# Recognition of SepF by a minibinder

The target, cell division protein SepF: MAIKDFVGKMKGNEDEYMELEGEEAQVDKRMLVEVERLDNYADSDRLQRKVREGNILLVKIRDLKAKDMEELKRSVEKLRKTCLAINGDIAGLGEDWLVLTPSTAMVHREQAS

The starting binder, 72 residues long: SFPPDKALVIRGAEDIRIYDLDDDGLLRLLFGEAPEELANLSVEAQEERILADIRRSAEARPGVEVEIIRPN

Backbone model:
Amino acid sequence: MAIKDFVGKMKGNEDEYMELEGEEAQVDKRMLVEVERLDNYADSDRLQRKVREGNILLVKIRDLKAKDMEELKRSVEKLRKTCLAINGDIAGLGEDWLVLTPSTAMVHREQAS
Amino acid sequence: SFPPDKALVIRGAEDIRIYDLDDDGLLRLLFGEAPEELANLSVEAQEERILADIRRSAEARPGVEVEIIRPN
């Protein structure tokens, strides 16, 4: 009854489920979510590299916010440019976190104005 | 709804609100006050709630698995 069972059985690349002409939308992926920190501006370089590599980043910002709000703001502005450039996403989560995503993921906005 | 070209959609967690980081969102990030429910949660508990919601989103999409990694 399950279509998934049929597809899983067709081949090692059942995947031949008649993809539309070899569209390689490979949805069988392991997505990495890294729990990270932004403690100073220099950390933003590491975070940029990780999101460009295709990782989702959950970034704690509480300590930098308490230490230097201007440095936090500059870091966020830089990270926002990075996420836009790679067609990814960036958003705040509460008061202590950011989330950064590559193009394979996005952040849902409910009730956004 | 789940966009067809995204493997994963992050939705936040109960009481952990998502917001855009436009000019108003940056002000919220820099100066916003936690709601009372969140003010009583440790950062670790917030992390766990966010990660649980991410895992649930991955479970809703066949063929997607999420691995959580923390730096050393």

The site spanned the strands and neighboring helices of SepF. The binder's first strand paired with SepF Thr104 to His108, its second with SepF Lys29 to Val35, and the loop after the first strand ran along SepF Gly92 to Gly94. Binder helix 1 lay against the target's helical surface, and helix 3 covered SepF Val35, Leu58 and Trp97.

All structures and outcomes here came from prediction rather than measurement. Each mutant carried replacements in the binder and was compared with the baseline, the best design up to that point.

## Helix 3 and the second strand

The first mutant had methionine in place of Gln46 and phenylalanine in place of Leu51, and the result was a large loss in predicted binding. Gln46 had hydrogen-bonded to SepF Asp96 and Trp97, whereas methionine, lacking an amide, only rested on the tryptophan. Leu51 had sat against SepF Val35 and Leu58, but phenylalanine made no lasting contact, perhaps because its rigid ring fitted poorly.

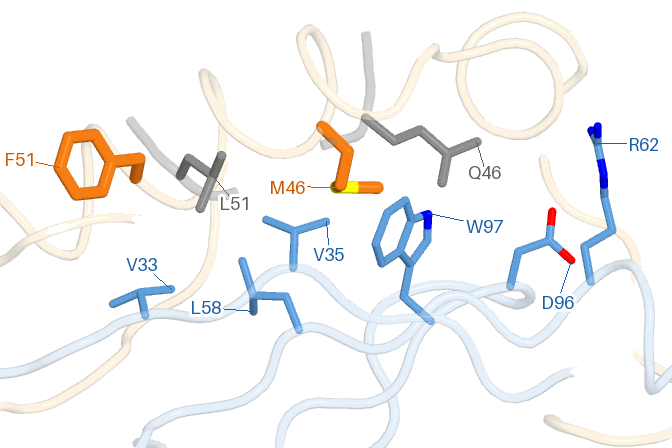
Methionine in place of Gln46 and phenylalanine in place of Leu51, with old side chains gray, new ones orange, and SepF Val35, Leu58, Asp96 and Trp97 blue. Throughout, dashed lines are the polar contacts of just the one model drawn; the description keeps to bonds found in a majority of the models.

The binder with threonine in place of Ile68 and glutamine in place of Arg70 was predicted to underperform the baseline. Gln70 preserved the contact with SepF Val35, but Thr68 only grazed SepF Val33, where isoleucine had packed. A smaller, more polar side chain probably covered that nonpolar spot less well.

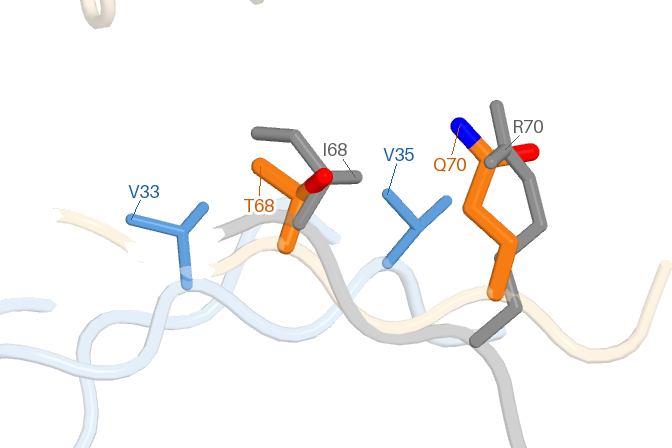
Threonine in place of Ile68 and glutamine in place of Arg70, with SepF Val33 and Val35.

## Helix 1 and its flanking loops

With glutamate in place of Ile18, lysine in place of Leu30, glycine in place of Ala34 and glutamine in place of Ile68, the binder was predicted to hold SepF far more loosely. Position 18 left SepF Leu93 and Val107, and position 30 left SepF Met69, Leu72 and Lys73. Gly34 lost SepF Glu95, Gln68 made only glancing contacts, and the binder shifted. The cost of burying charges was a plausible cause.

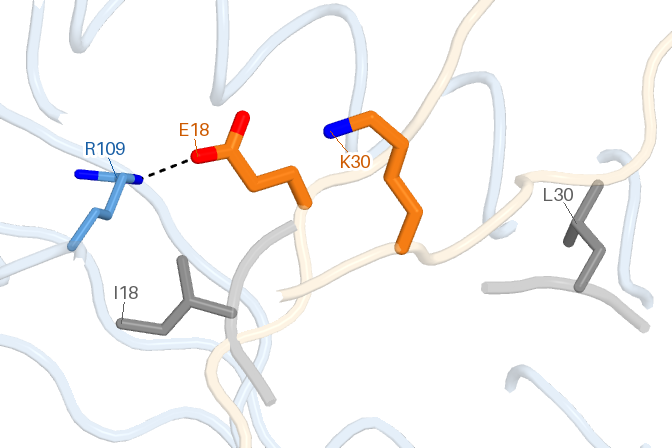
Glutamate in place of Ile18 and lysine in place of Leu30, with SepF Arg109 and the old binder overlaid on the new pose.

Arginine in place of Tyr19, with glutamate in place of Gly63, left the predicted advantage with the baseline. Arg19 kept the hydrogen bonds to SepF Gly92 and Gly94 and added a salt bridge to SepF Glu95, while Glu63 added a backbone bond to SepF Asp28. Lost packing may have outweighed these gains: the tyrosine no longer covered SepF Gly94, and Val43 left SepF Trp97.

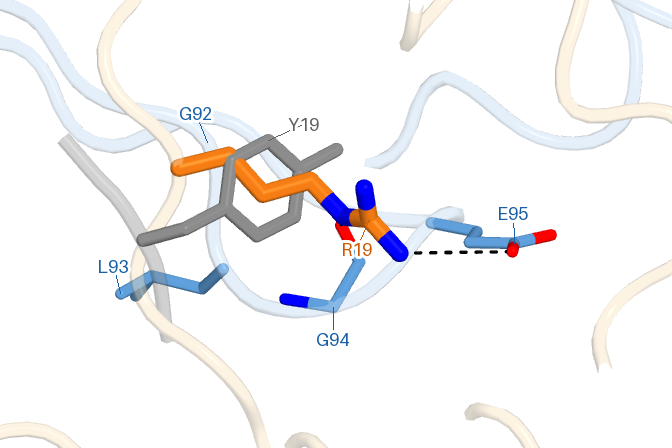
Arginine in place of Tyr19, with SepF Gly92 to Glu95.

For valine in place of Ile18 and glutamine in place of Glu47, the result was a gain in computed binding. Unlike the earlier glutamate, nonpolar Val18 stayed on SepF Leu93 and Val107, and it also packed against SepF Arg109. Gln47 kept SepF Val35 and Trp97, where a neutral amide may have been easier to bury than a carboxylate. Both replacements entered the baseline.

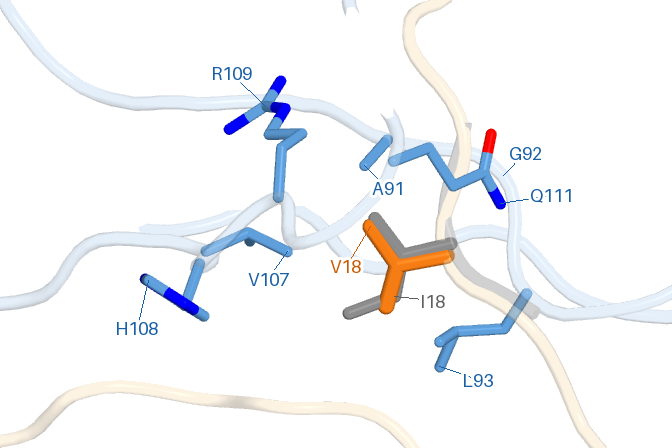
Valine in place of Ile18, with SepF Leu93, Val107 and Arg109.

The mutant with phenylalanine in place of Leu29, tyrosine in place of Pro35 and tryptophan in place of Gly63 fell far short of the baseline in predicted binding. Leu29 had nestled against SepF Ile61, Val76 and Leu98, Pro35 had brushed SepF Glu95, and the Gly63 backbone had bonded to SepF Lys29. The mutant could not be placed reliably, so contacts could not explain the loss.

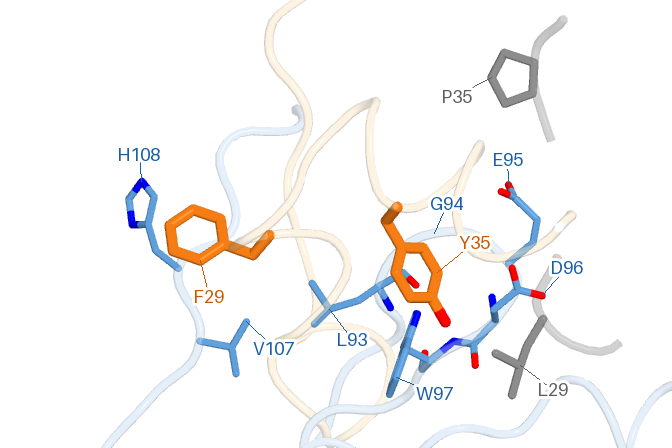
Phenylalanine in place of Leu29 and tyrosine in place of Pro35, overlaid on the baseline pose with SepF Leu93 to Trp97.

Given isoleucine in place of Leu30 and histidine in place of Leu51, the binder was expected to bind far more weakly. Its position on the target was again uncertain. Branching near the backbone may have disturbed the fit of position 30 against SepF Met69, Leu72 and Lys73, or polar histidine may have suited SepF Val35 and Leu58 poorly.

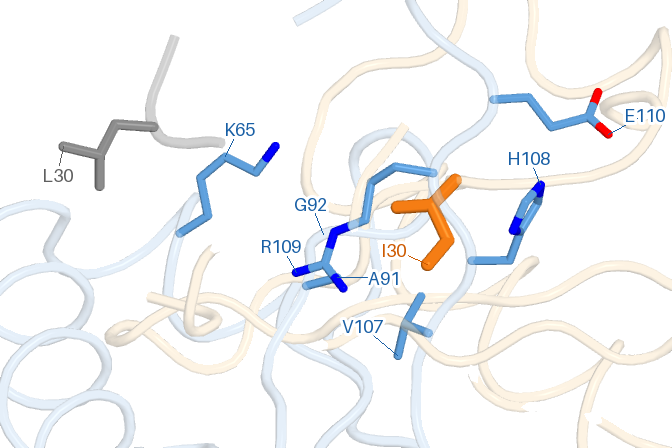
Isoleucine in place of Leu30, overlaid on the baseline pose with SepF Lys65, Ala91 and Gly92.

Against isoleucine in place of Leu26, tryptophan in place of Glu65 and methionine in place of Ile68, the baseline held a large predicted advantage. Leu26 had touched SepF Lys73 and Val76, Glu65 had paired with the backbone of SepF Lys29 and Met31, and Ile68 had covered SepF Val33. Without a dependable model of this complex, the cause remained open.

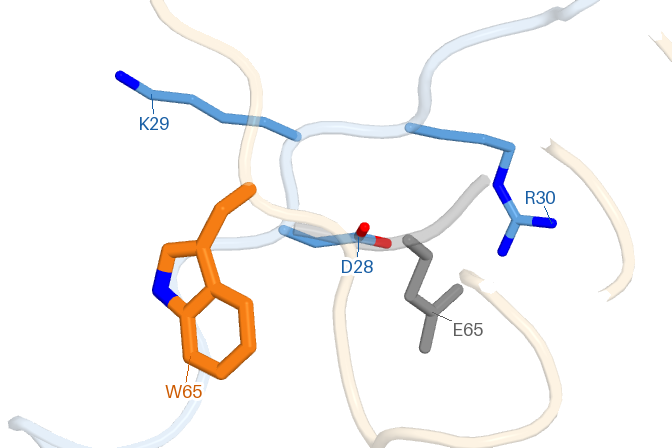
Tryptophan in place of Glu65, overlaid on the baseline pose with SepF Asp28 to Arg30.

## Helix 3 and the surface around SepF Trp97

Leucine in place of Arg11, valine in place of Ile50 and leucine in place of Val66 produced a loss in predicted binding. Leu11 still met SepF His108, and Leu66 reached SepF Met31 as well as Val33. Val50 kept SepF Leu58 and Leu93 but lost Trp97, suggesting that isoleucine's extra carbon helped span this hydrophobic patch.

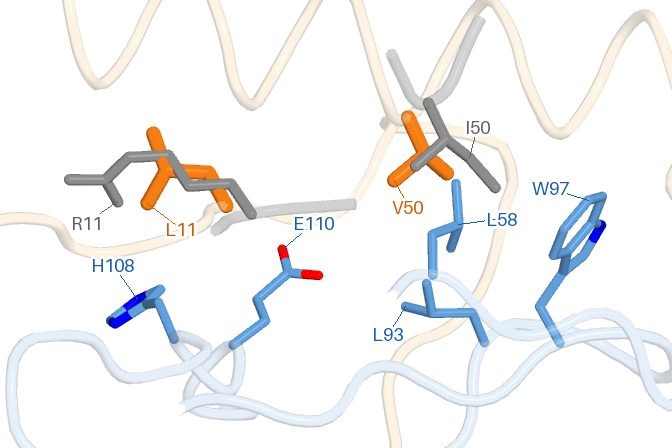
Valine in place of Ile50 and leucine in place of Arg11, with SepF Leu58, Leu93, Trp97 and His108.

The binder with tyrosine in place of Phe31, tryptophan in place of Gln46 and methionine in place of Ile50 was predicted to trail the baseline by a wide margin. Tyr31 stayed on SepF Met69. Trp46, like methionine before it, lost the hydrogen bonds to SepF Asp96 and Trp97, and Met50 retained only SepF Leu93. The damage therefore probably lay in helix 3.

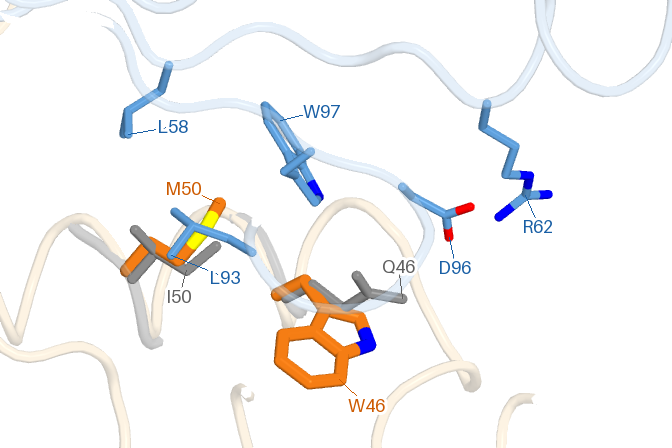
Tryptophan in place of Gln46 and methionine in place of Ile50, with SepF Leu58, Leu93, Asp96 and Trp97.

Once it had glutamine in place of Arg17, proline in place of Asp20 and leucine in place of Val43, the binder was predicted to bind more tightly. The longer Leu43 kept SepF Lys60, Arg62 and Trp97 and also reached SepF Asp96, although Gln46 lost its bond to that aspartate. Gln17 preserved the backbone bond to SepF Gly94. Pro20 gave up a salt bridge to SepF Arg109 but may have stiffened the loop. All three were carried forward.

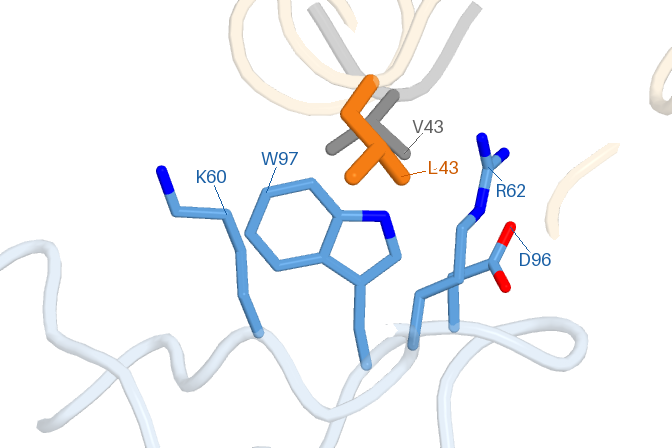
Leucine in place of Val43, with SepF Lys60, Arg62, Asp96 and Trp97.

With methionine in place of Asp5, proline in place of Ala7, tryptophan in place of Asp22 and isoleucine in place of Leu43, the computed comparison strongly favored the baseline. Ile43 kept leucine's partners, Met5 found SepF Ile90, and Trp22 made no stable contact. Pro7 lost alanine's backbone bond to SepF Thr104, and the binder moved. Proline, with its constrained backbone and no amide hydrogen, probably disrupted the entry to the first strand.

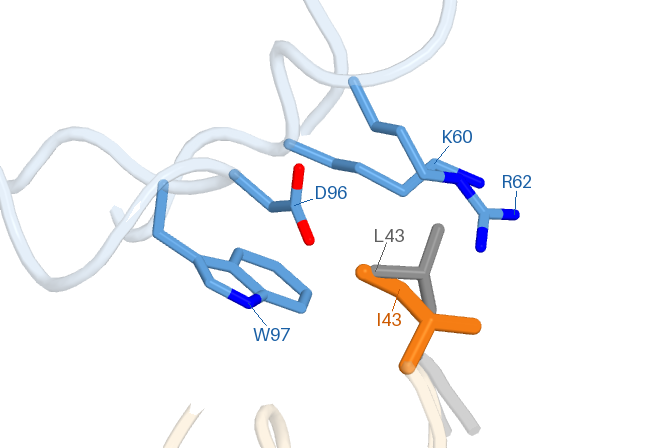
Isoleucine in place of Leu43, with SepF Lys60, Arg62, Asp96 and Trp97.

## The first strand and helix 1

For methionine in place of Leu8, tyrosine in place of both Ile10 and Leu30, and aspartate in place of Val64, the result was a large predicted loss. Positions 8 and 10 both lost their backbone bonds to SepF Met106, which paired with Ala7 instead. Tyr30 retained leucine's partners and Asp64 remained peripheral, so a slip in strand pairing seemed the likeliest explanation.

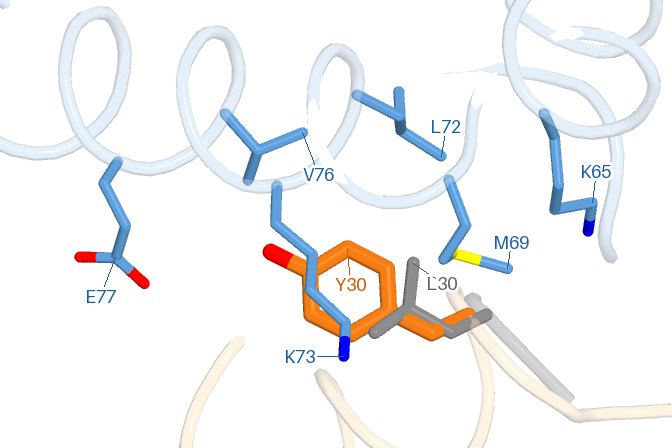
Tyrosine in place of Leu30, with SepF Met69, Leu72 and Lys73.

The mutant with leucine in place of Val18 and phenylalanine in place of Leu29 underperformed the baseline in modelled binding. Both larger side chains gained neighbors: SepF Ala91 and His108 for Leu18, and SepF Gly92 and Glu95 for Phe29. However, hydrogen bonds from the position 29 backbone to SepF Lys65 and from Tyr19 to SepF Gly94 disappeared, and Phe31 left SepF Met69. Together, the replacements may have crowded the interface.

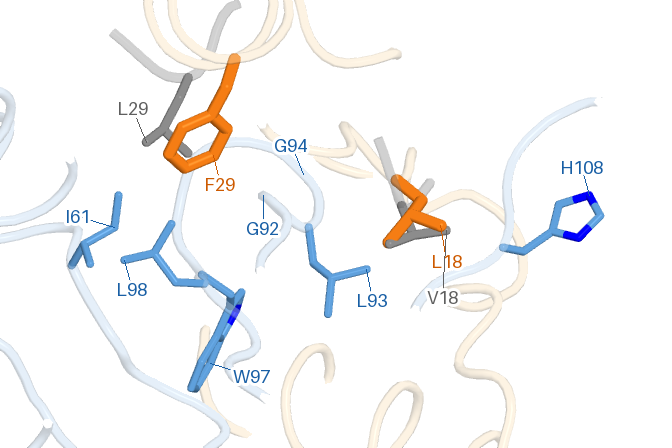
Phenylalanine in place of Leu29 and leucine in place of Val18, with SepF Ile61, Gly92, Leu93, Leu98 and His108.

With tryptophan in place of Phe2, tyrosine in place of Leu8, aspartate in place of Glu33 and phenylalanine in place of Leu43, predicted binding became far weaker. Tyr8 kept its backbone bond and added packing against SepF Met31, Ile56 and Ala105. Phe43 retained leucine's partners, and positions 2 and 33 had little contact before or after. These changes did not account for the loss.

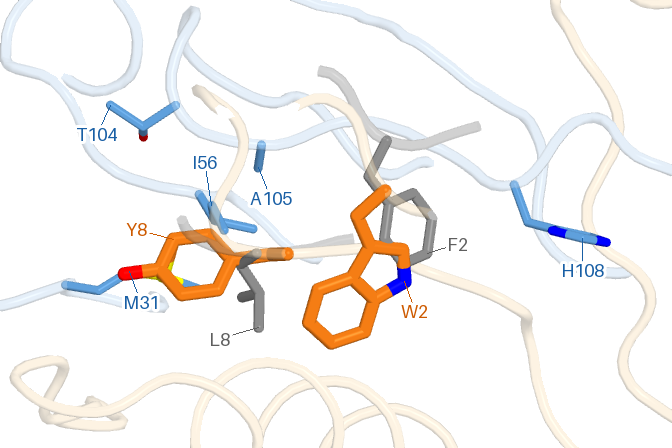
Tyrosine in place of Leu8 and tryptophan in place of Phe2, with SepF Met31, Ile56, Ala105 and His108.

Isoleucine in place of Gly12, glutamate in place of Asp24, and phenylalanine in place of both Leu29 and Leu38 gave the mutant the predicted advantage. Ile12 settled onto SepF Leu93 and Phe38 onto SepF Gly94, where their predecessors had only skimmed the surface, while Glu24 stayed off the target. Phe29 again met SepF Ile61, Gly92, Glu95 and Leu98, this time keeping the backbone bond to SepF Lys65. Having also appeared in losing mutants, it could not be credited alone, and fuller coverage around SepF Leu93 may have mattered. All four replacements were kept.

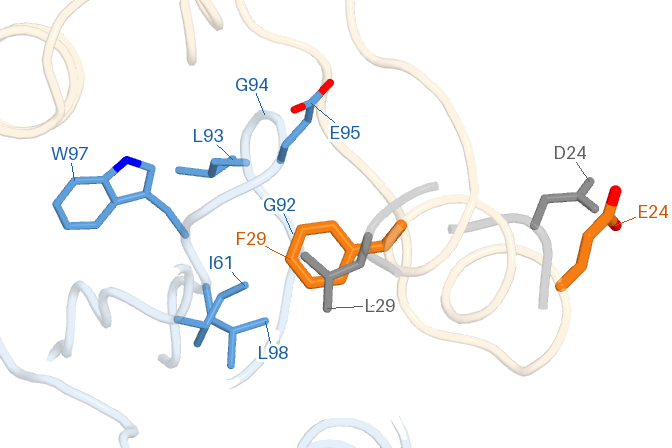
Phenylalanine in place of Leu29 and glutamate in place of Asp24, with SepF Ile61, Gly92, Glu95 and Leu98.

## The whole interface

That mutant was the best overall, with predicted binding far better than at the start and a confidently modelled interface.

Its sequence: SFPPDKALVIRIAEDIQVYPLDDEGLLRFLFGEAPEEFANLSLEAQQERILADIRRSAEARPGVEVEIIRPN

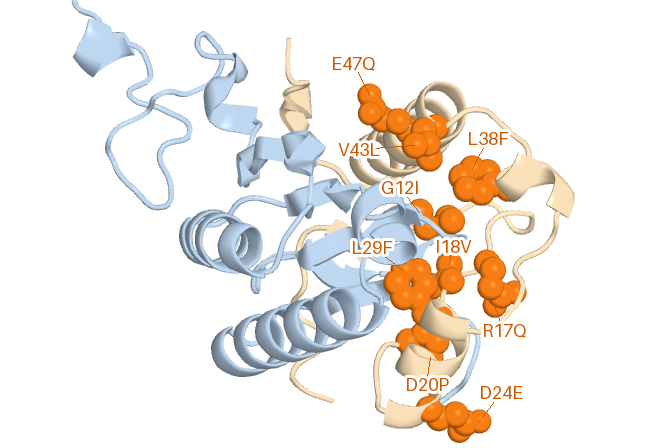
The final complex, with SepF pale blue, the binder pale orange and side chains that differ from the start as orange spheres.

Because replacements always came in groups, preferences at single positions remained inferences. The predictions favored intact backbone pairing in three places: binder residues 7 to 10 with SepF Thr104 to His108, residues 17 and 19 with SepF Gly94 and Gly92, and residues 63 to 69 with SepF Asp28 to Val35.

On helix 3, they favored aliphatic Leu43, Ile50 and Leu51, a hydrogen-bonding Gln46 and a neutral Gln47 over SepF Val35, Leu58 and Trp97. Elsewhere they favored Leu30 against the target's helix, nonpolar Ile12 and Val18 on SepF Leu93, and Ile68 in the second strand. Aromatic Tyr19, Phe29 and Phe38 together suited the stretch from SepF Gly92 to Glu95, whose glycines left room for rings to approach the backbone.

The predictions disfavored combinations that put charge at binder positions 18 and 30, introduced proline or bulky rings at positions 7 to 10, or altered Gln46, Ile50 or Leu51. Extra salt bridges and extra contacts did not by themselves ensure better predicted binding.